# Designing a minibinder against ribosomal protein uS15

The target is uS15, a protein of the small ribosomal subunit, from Thermosynechococcus vestitus.

Target sequence: MALQHDVKQEIINTYQIHGTDTGSTDVQVAILTERIKQLSEHLKVNKKDHASRRGLLKIIGRRKRLLAYLYRHDPQRYQQLIERLGIRG

Its site is a largely helical surface where the hydrophobic L56, L57 and I60 lie among the basic R53, R54, K58, K64, R65 and R72. The binder, an 86-residue miniprotein, meets it mainly with helices 3 and 4 and the loop between them.

Starting binder: PPELSVEEYVQRLLEIARTAESEEEARARGEALLREILSLFPAEDLVDAIILIFLNPNPTEEEVKGNETQVMFIELFEELLEEAAQ

Predicted structure:
């Protein structure tokens, strides 16, 4: 399930940072977090959509990979990002 | 009927990710456990359990350290599903 253009653009505007690798990672994690949210809601209604369910599993893995990268390179930024996204709830 | 739920089996995958001393150990133990789960449960139940448990809303420092191993387990699971579809 692809994000709507205006939602994706808002995430980019909110999380974009001046050309650092960790800034690019923040945007990707934020986009993946919104995709996970929307895909999870989709699957509550469409329980037999196994292709989307497999896709959800893949984007969960991709986000985990990016979060591990961020933690290794900038733990303070990792902490700020997960707080901002509500992942630590 | 299995003694553990599919969710309890997936929690054991997380424990491997936290405790294995090498990637080689984690891969071997993880693959063996995934094959066991697939012998006991429909693949769809395992997918749902992985989604539920690996999408932990409160990642700790310890959980972040295990993320790469969890990704490897997702990849192993996908390989096993493709193997079974043959």
């Amino acid at each position: 399930m692809a994000l709507q253009h205006d939602v994706k653009q808002e995430i980019i505007n909110t999380y974009q940072i001046h050309g650092t690798d960790t800034g690019s990672t923040d945007v990707q994690v934020a986009i993946l977090t919104e995709r996970i949210k929307q895909l999870s809601e989709h699957l509550k209604v469409n329980k037999k959509d196994h292709a989307s369910r497999r896709g959800l599993l893949k984007i969960i893995g991709r986000r985990k990979r990016l979060l591990a990268y961020l933690y290794r390179h900038d733990p303070q930024r990792y902490q700020q990002l997960i707080e901002r996204l509500g992942i630590r709830g | 009927p299995p003694e553990l739920s599919v969710e309890e089996y997936v929690q054991r995958l997380l424990e491997i990710a936290r405790t294995a001393e090498s990637e080689e150990e984690a891969r071997a133990r993880g693959e063996a456990l995934l094959r066991e789960i697939l012998s006991l449960f429909p693949a769809e139940d395992l997918v749902d359990a992985i989604i539920l448990i690996f999408l932990n809303p409160n990642p700790t420092e310890e959980e972040v350290k295990g993320n790469e191993t969890q990704v490897m387990f997702i990849e192993l699971f996908e390989e096993l599903l493709e193997e079974a579809a043959q």

All structures and binding outcomes here come from computation, not from measurement. Each candidate makes replacements in the binder and is compared with the reference, the best design up to that point.

## I50N + I74M

Binder I50, in helix 3, and I74, in helix 4, both rest on target L57. What happens with a polar asparagine and a flexible methionine there?

Result: The candidate is far less likely to bind, by the model, and has no reliable pose. Asparagine probably suits a leucine partner poorly, but either replacement could be responsible.

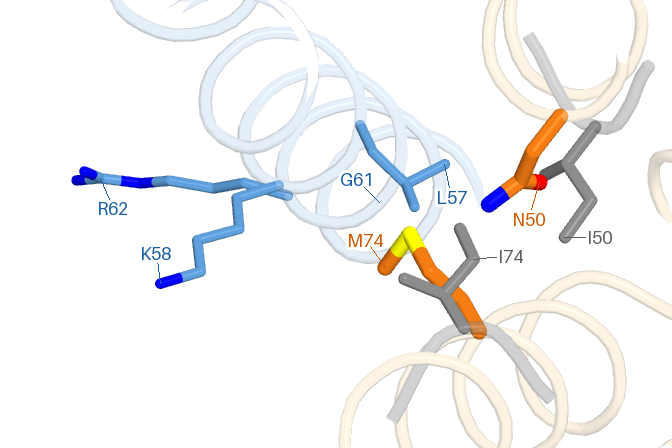
I50N + I74M overlaid on the reference pose near target L57, K58, G61 and R62, with old side chains gray, new ones orange and target residues blue. In every panel, a dashed line is a polar contact in that particular model; only those that persist from model to model count as bonds in the text.

## I50M + I51V

Binder I50 touches target L57, while I51 touches R53, L56 and I60. How does a longer side chain beside a shorter one fare?

Result: It is predicted to bind better and becomes the reference. M50 keeps target L57, V51 covers L56, L57 and I60, and binder E78 gains a salt bridge to target R54. The pair may fit the hydrophobic patch more closely.

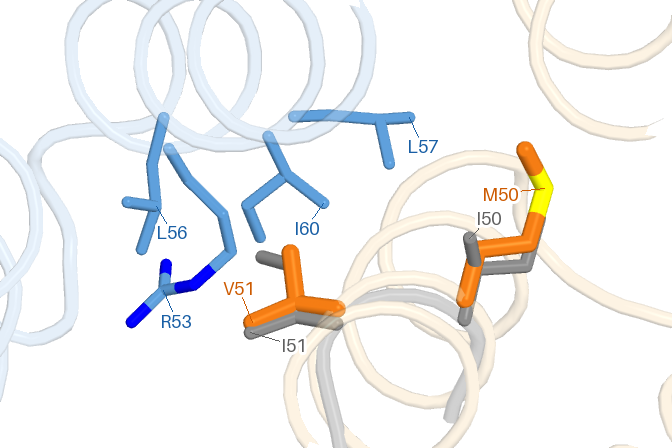
I50M + I51V with target R53, L56, L57 and I60.

## D48L

In helix 3, binder D48 forms a salt bridge with target R53. Can leucine stand in?

Result: Predicted binding is far worse, with no dependable pose. Leucine offers neither charge nor hydrogen bonds, which may leave the arginine without a polar partner.

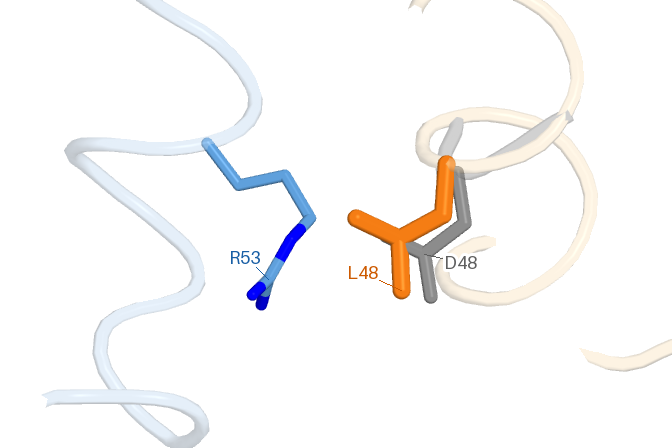
D48L overlaid on the reference pose beside target R53.

## E78T

Binder E78, in helix 4, pairs with target R54 and lies against K58. What does a short, neutral threonine do?

Result: The candidate is about as likely to bind, by the model, so the reference stays. T78 makes no lasting contact, but binder E44 now pairs with target R54, perhaps compensating.

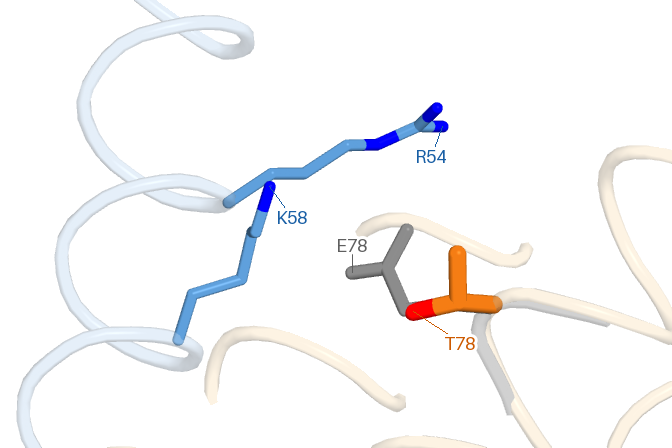
E78T with target R54 and K58.

## I74Y

Binder I74 sits against target L57. How does an aromatic ring do here?

Result: The model rates binding far less likely and finds no convincing pose. Tyrosine may be too bulky for the space between the helices.

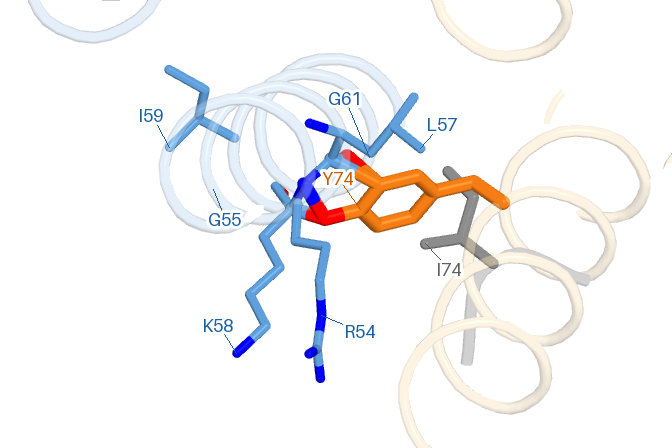
I74Y with target R54, G55, L57, K58, I59 and G61.

## N67F

Binder N67, in helix 4, lies against target K64 and hydrogen-bonds to its backbone. What comes of trading that bond for a phenyl ring?

Result: This candidate is predicted to bind better and is the new reference. F67 contacts target K64 and L67, while binder E68 gains target A68 and binder V71 gains K64. The added nonpolar contact probably outweighs the lost bond.

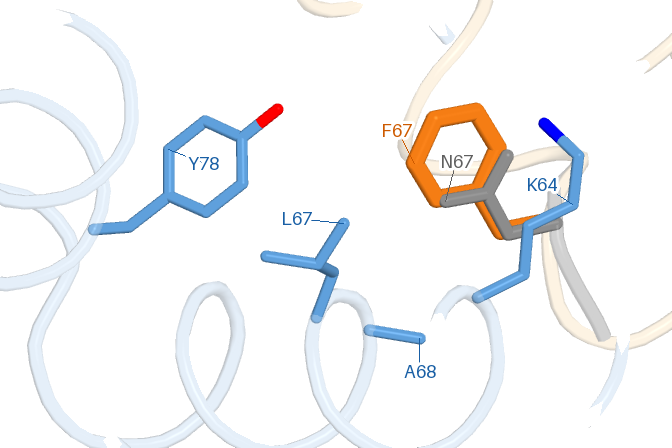
N67F with target K64, L67, A68 and Y78.

## N58H

In the reference, binder loop residue N58 only grazes target R88. What does histidine change?

Result: Predicted binding is essentially unchanged, and N58 stays. H58 lies against target R88 and hydrogen-bonds to its backbone, but contacts so near the target's chain end may count for little.

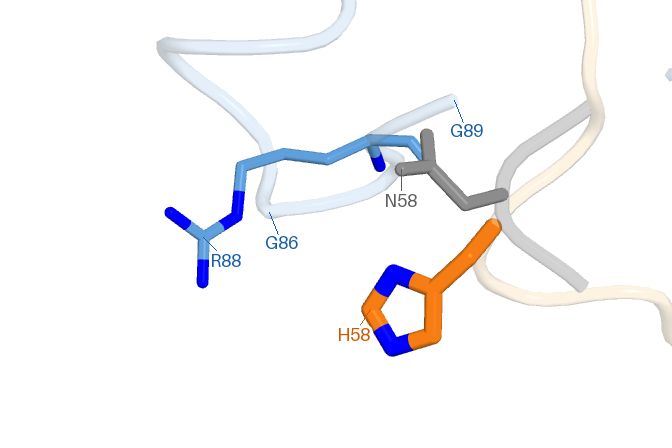
N58H with target G86, R88 and G89.

## M50I + V51I + F67Y

Binder M50 touches target L57, V51 touches L56, L57 and I60, and F67 touches K64 and L67. What if both isoleucines return and the ring gains a hydroxyl?

Result: The candidate is predicted to bind far worse. I50 and Y67 keep the same partners, but I51 misses target L57 and binder E68 loses target A68. A poorer fit at the hydrophobic patch is plausible, though no replacement is isolated.

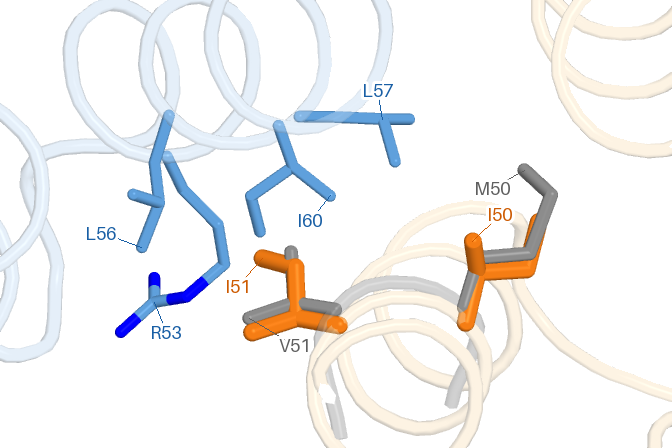
M50I and V51I with target R53, L56, L57 and I60.

## E44L + P57E + E68Y

Binder E44 hydrogen-bonds to target H50, loop residue P57 brushes target R88, and E68 meets target A68 and pairs with R72. What follows when two acids go and a third enters the loop?

Result: Binding becomes far less likely, by the model, and no pose is trustworthy. Losing two polar partnerships could explain this, as could loosening the loop.

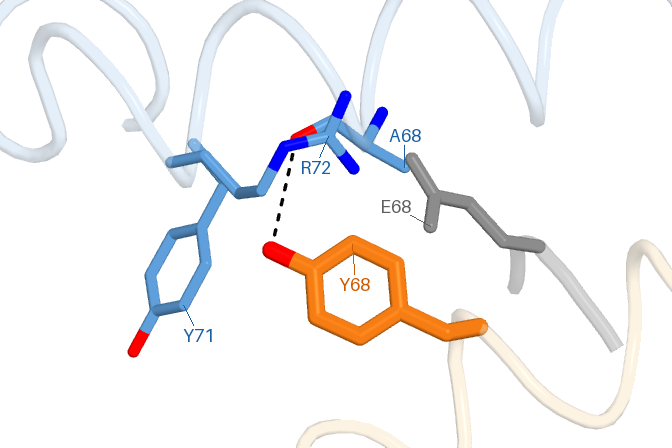
E68Y with target A68, Y71 and R72.

## L55F + F67K + E68K

Binder loop residue L55 touches target I36 and I60, F67 covers K64 and L67, and E68 meets A68 and R72. How do a larger hydrophobe and two lysines fare?

Result: The prediction is far worse binding, without a settled pose. The lysines may be repelled by this basic surface, and F55 may crowd it.

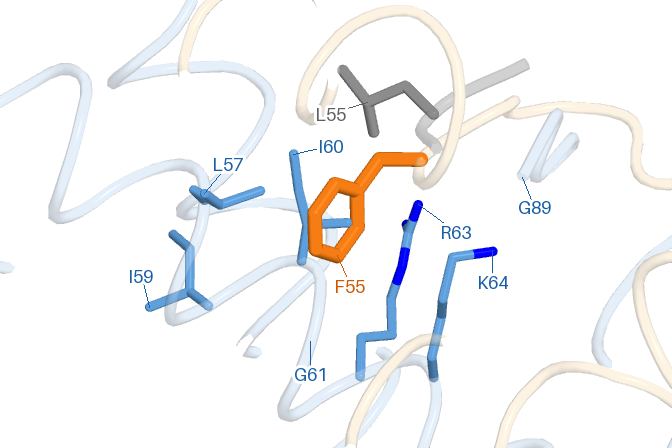
L55F overlaid on the reference pose near target L57, I59, I60, G61, R63, K64 and G89.

## E61P

Early in helix 4, binder E61 touches and hydrogen-bonds to target Y71. What does proline do there?

Result: The model sees little difference, and the reference stands. P61 hardly reaches target Y71, so the bond seems dispensable, and proline is often tolerated in a helix's first turn.

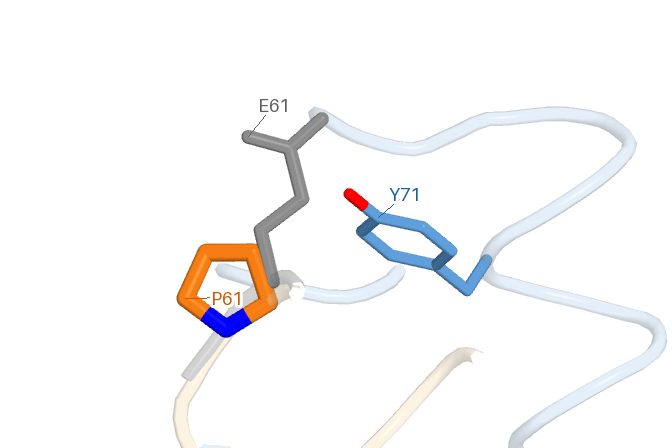
E61P beside target Y71.

## F67Y + L81Q

Binder F67 lies on target K64 and L67, and L81, late in helix 4, on R54. What if both become more polar?

Result: Binding is about equally likely, by the model, and neither replacement is kept. Y67 holds the same contacts, Q81 only skims target R54, and binder F77 shifts from target L57 to R54. Tyrosine seems tolerable, pointing to positions 50 and 51 in the earlier M50I + V51I + F67Y loss.

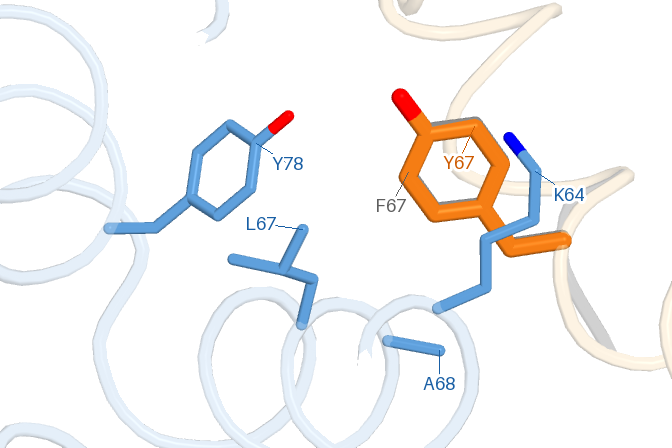
F67Y with target K64, L67, A68 and Y78.

## D48Q + E61P + L81Q

Binder D48 pairs with target R53, E61 bonds to Y71, and L81 touches R54. What happens with two glutamines and a proline?

Result: The candidate is predicted to bind better, and all three replacements enter the reference. Q48 rests on target R53 without a salt bridge, Q81 rests on R54, P61 scarcely meets Y71, and binder F77 leaves target L57. Unlike leucine, glutamine keeps position 48 polar, which may suit the arginine. The contacts do not explain the gain, however, and D48Q is not tested alone.

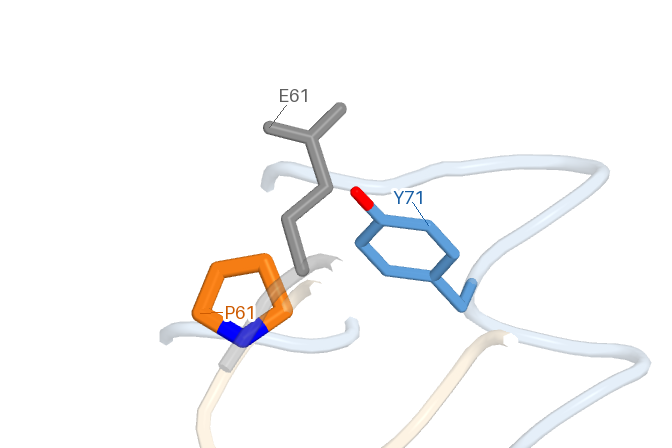
E61P beside target Y71.

## V51L

Binder V51 nestles against target L56, L57 and I60. How does the larger leucine compare?

Result: Predicted binding is far worse. L51 keeps target L56 and L57 but trades I60 for R53, while binder Q48 switches from resting on R53 to hydrogen-bonding with it. As with isoleucine, the extra carbon may fit the patch less well.

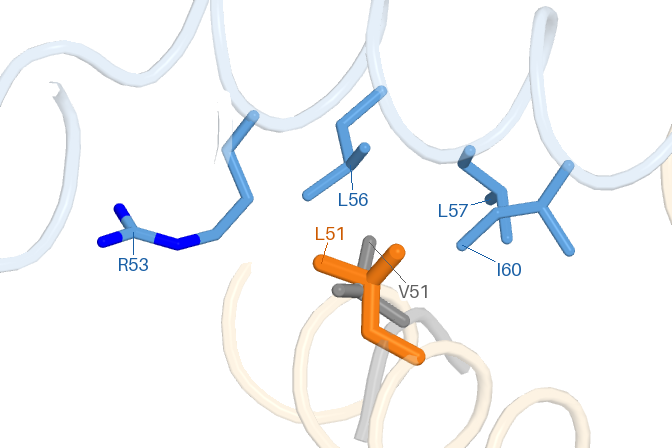
V51L with target R53, L56, L57 and I60.

## E68M + E78G

Binder E68 contacts target A68 and R72, and E78 contacts R54 and K58. What happens without either acid?

Result: By the model, this candidate is far less likely to bind, and its pose is uncertain. Since threonine is tolerated at 78, suspicion falls on the lost bridge to target R72 or on glycine weakening the helix.

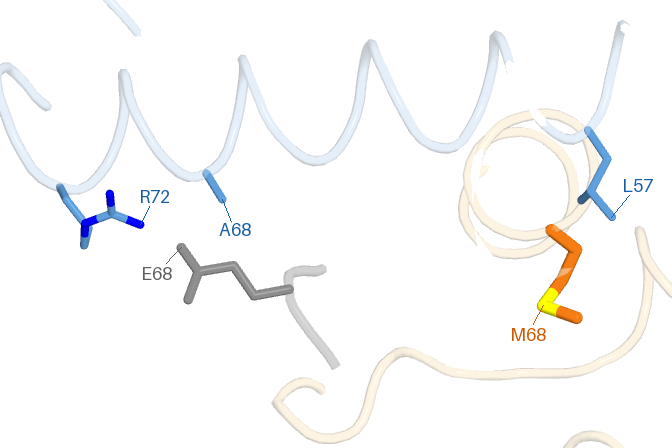
E68M overlaid on the reference pose near target L57, A68 and R72.

## F54Y

Binder F54, in helix 3, lies against target K64 and hydrogen-bonds to it through its own backbone. Does a hydroxyl matter?

Result: The two are predicted to bind about equally, so F54 stays. Y54 keeps both interactions. Binder E78 gains a salt bridge to target K58 and Q81 a hydrogen bond to R54, perhaps offset by lost packing at binder Q70, V71 and Q81.

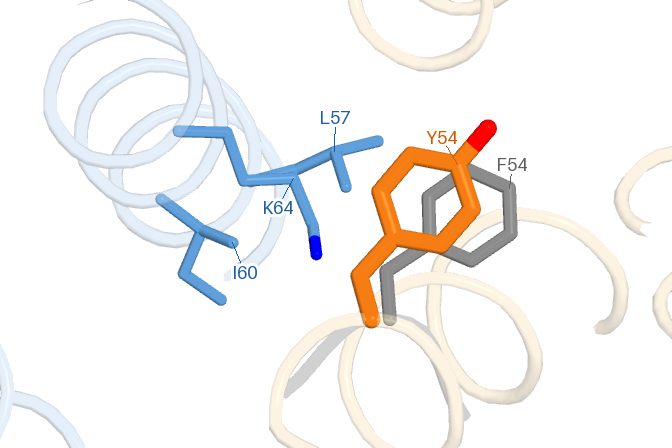
F54Y with target L57, I60 and K64.

## E75D

In helix 4, binder E75 forms a salt bridge with target R65. What does a shorter acid do?

Result: Predicted binding holds steady, and E75 is retained. D75 makes the same bridge, suggesting that either length reaches.

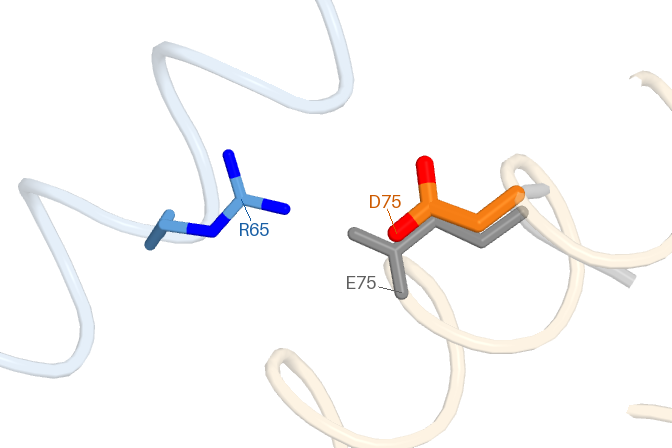
E75D beside target R65.

## V47I + Q48D + P61E

Binder V47, in helix 3, touches target R53 and L57, Q48 touches R53, and P61 grazes Y71. What if position 47 grows and the two original acids return?

Result: The candidate is predicted to bind far worse. I47 adds target R54, D48 restores the bridge to R53, and E61 makes almost no contact. The contacts do not account for the loss, though crowding by I47 or the reversal at 48 could contribute.

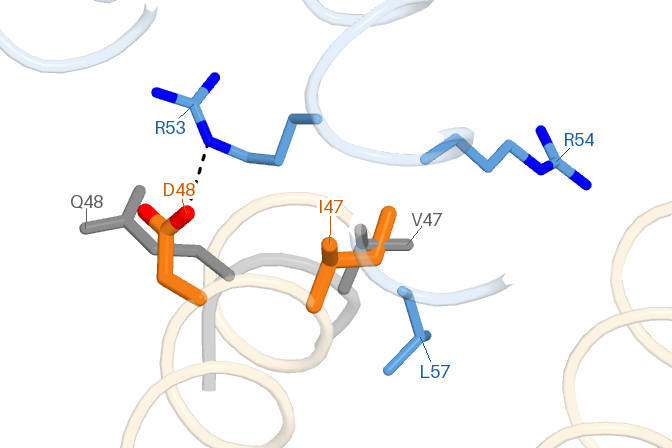
V47I and Q48D with target R53, R54 and L57.

## What the target wants

The best design is the D48Q + E61P + L81Q candidate, which also carries I50M + I51V and N67F. It is predicted to bind far better than the start, with a confidently modelled interface.

Final binder: PPELSVEEYVQRLLEIARTAESEEEARARGEALLREILSLFPAEDLVQAMVLIFLNPNPTPEEVKGFETQVMFIELFEELQEEAAQ

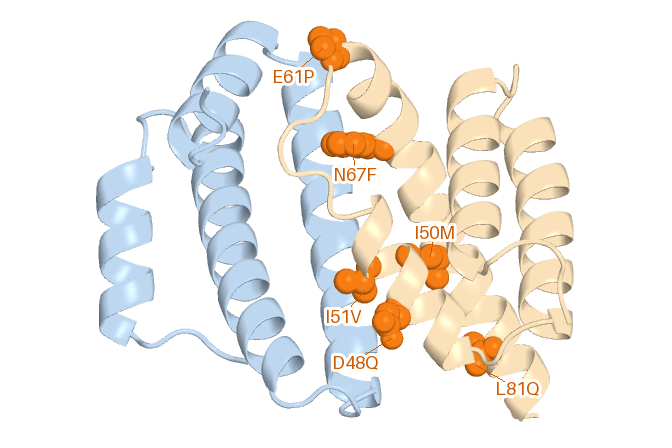
The final complex, with the target pale blue, the binder pale orange and side chains that differ from the start as orange spheres.

The predictions favor a close-fitting nonpolar core. Binder V47, M50, V51, L55 and I74 cover the target patch around L56, L57 and I60, with small valine preferred at 51. Aromatic rings at binder 54 and 67 flank target K64, and tyrosine appears tolerable at either.

Around that core, the predictions favor polar partners for the target's arginines: glutamine at binder 48 for R53, either acid at 75 for R65, and probably glutamate at 68 for R72, although 68 is only ever replaced alongside other positions. Binder 58, 61 and 78 each accept a replacement with little predicted effect.

The model disfavors extra bulk at binder 51 and 74 and leucine at 48. Less certainly, it disfavors asparagine at 50 and lysines facing this basic surface. An added hydrogen bond or salt bridge does not by itself mean better predicted binding.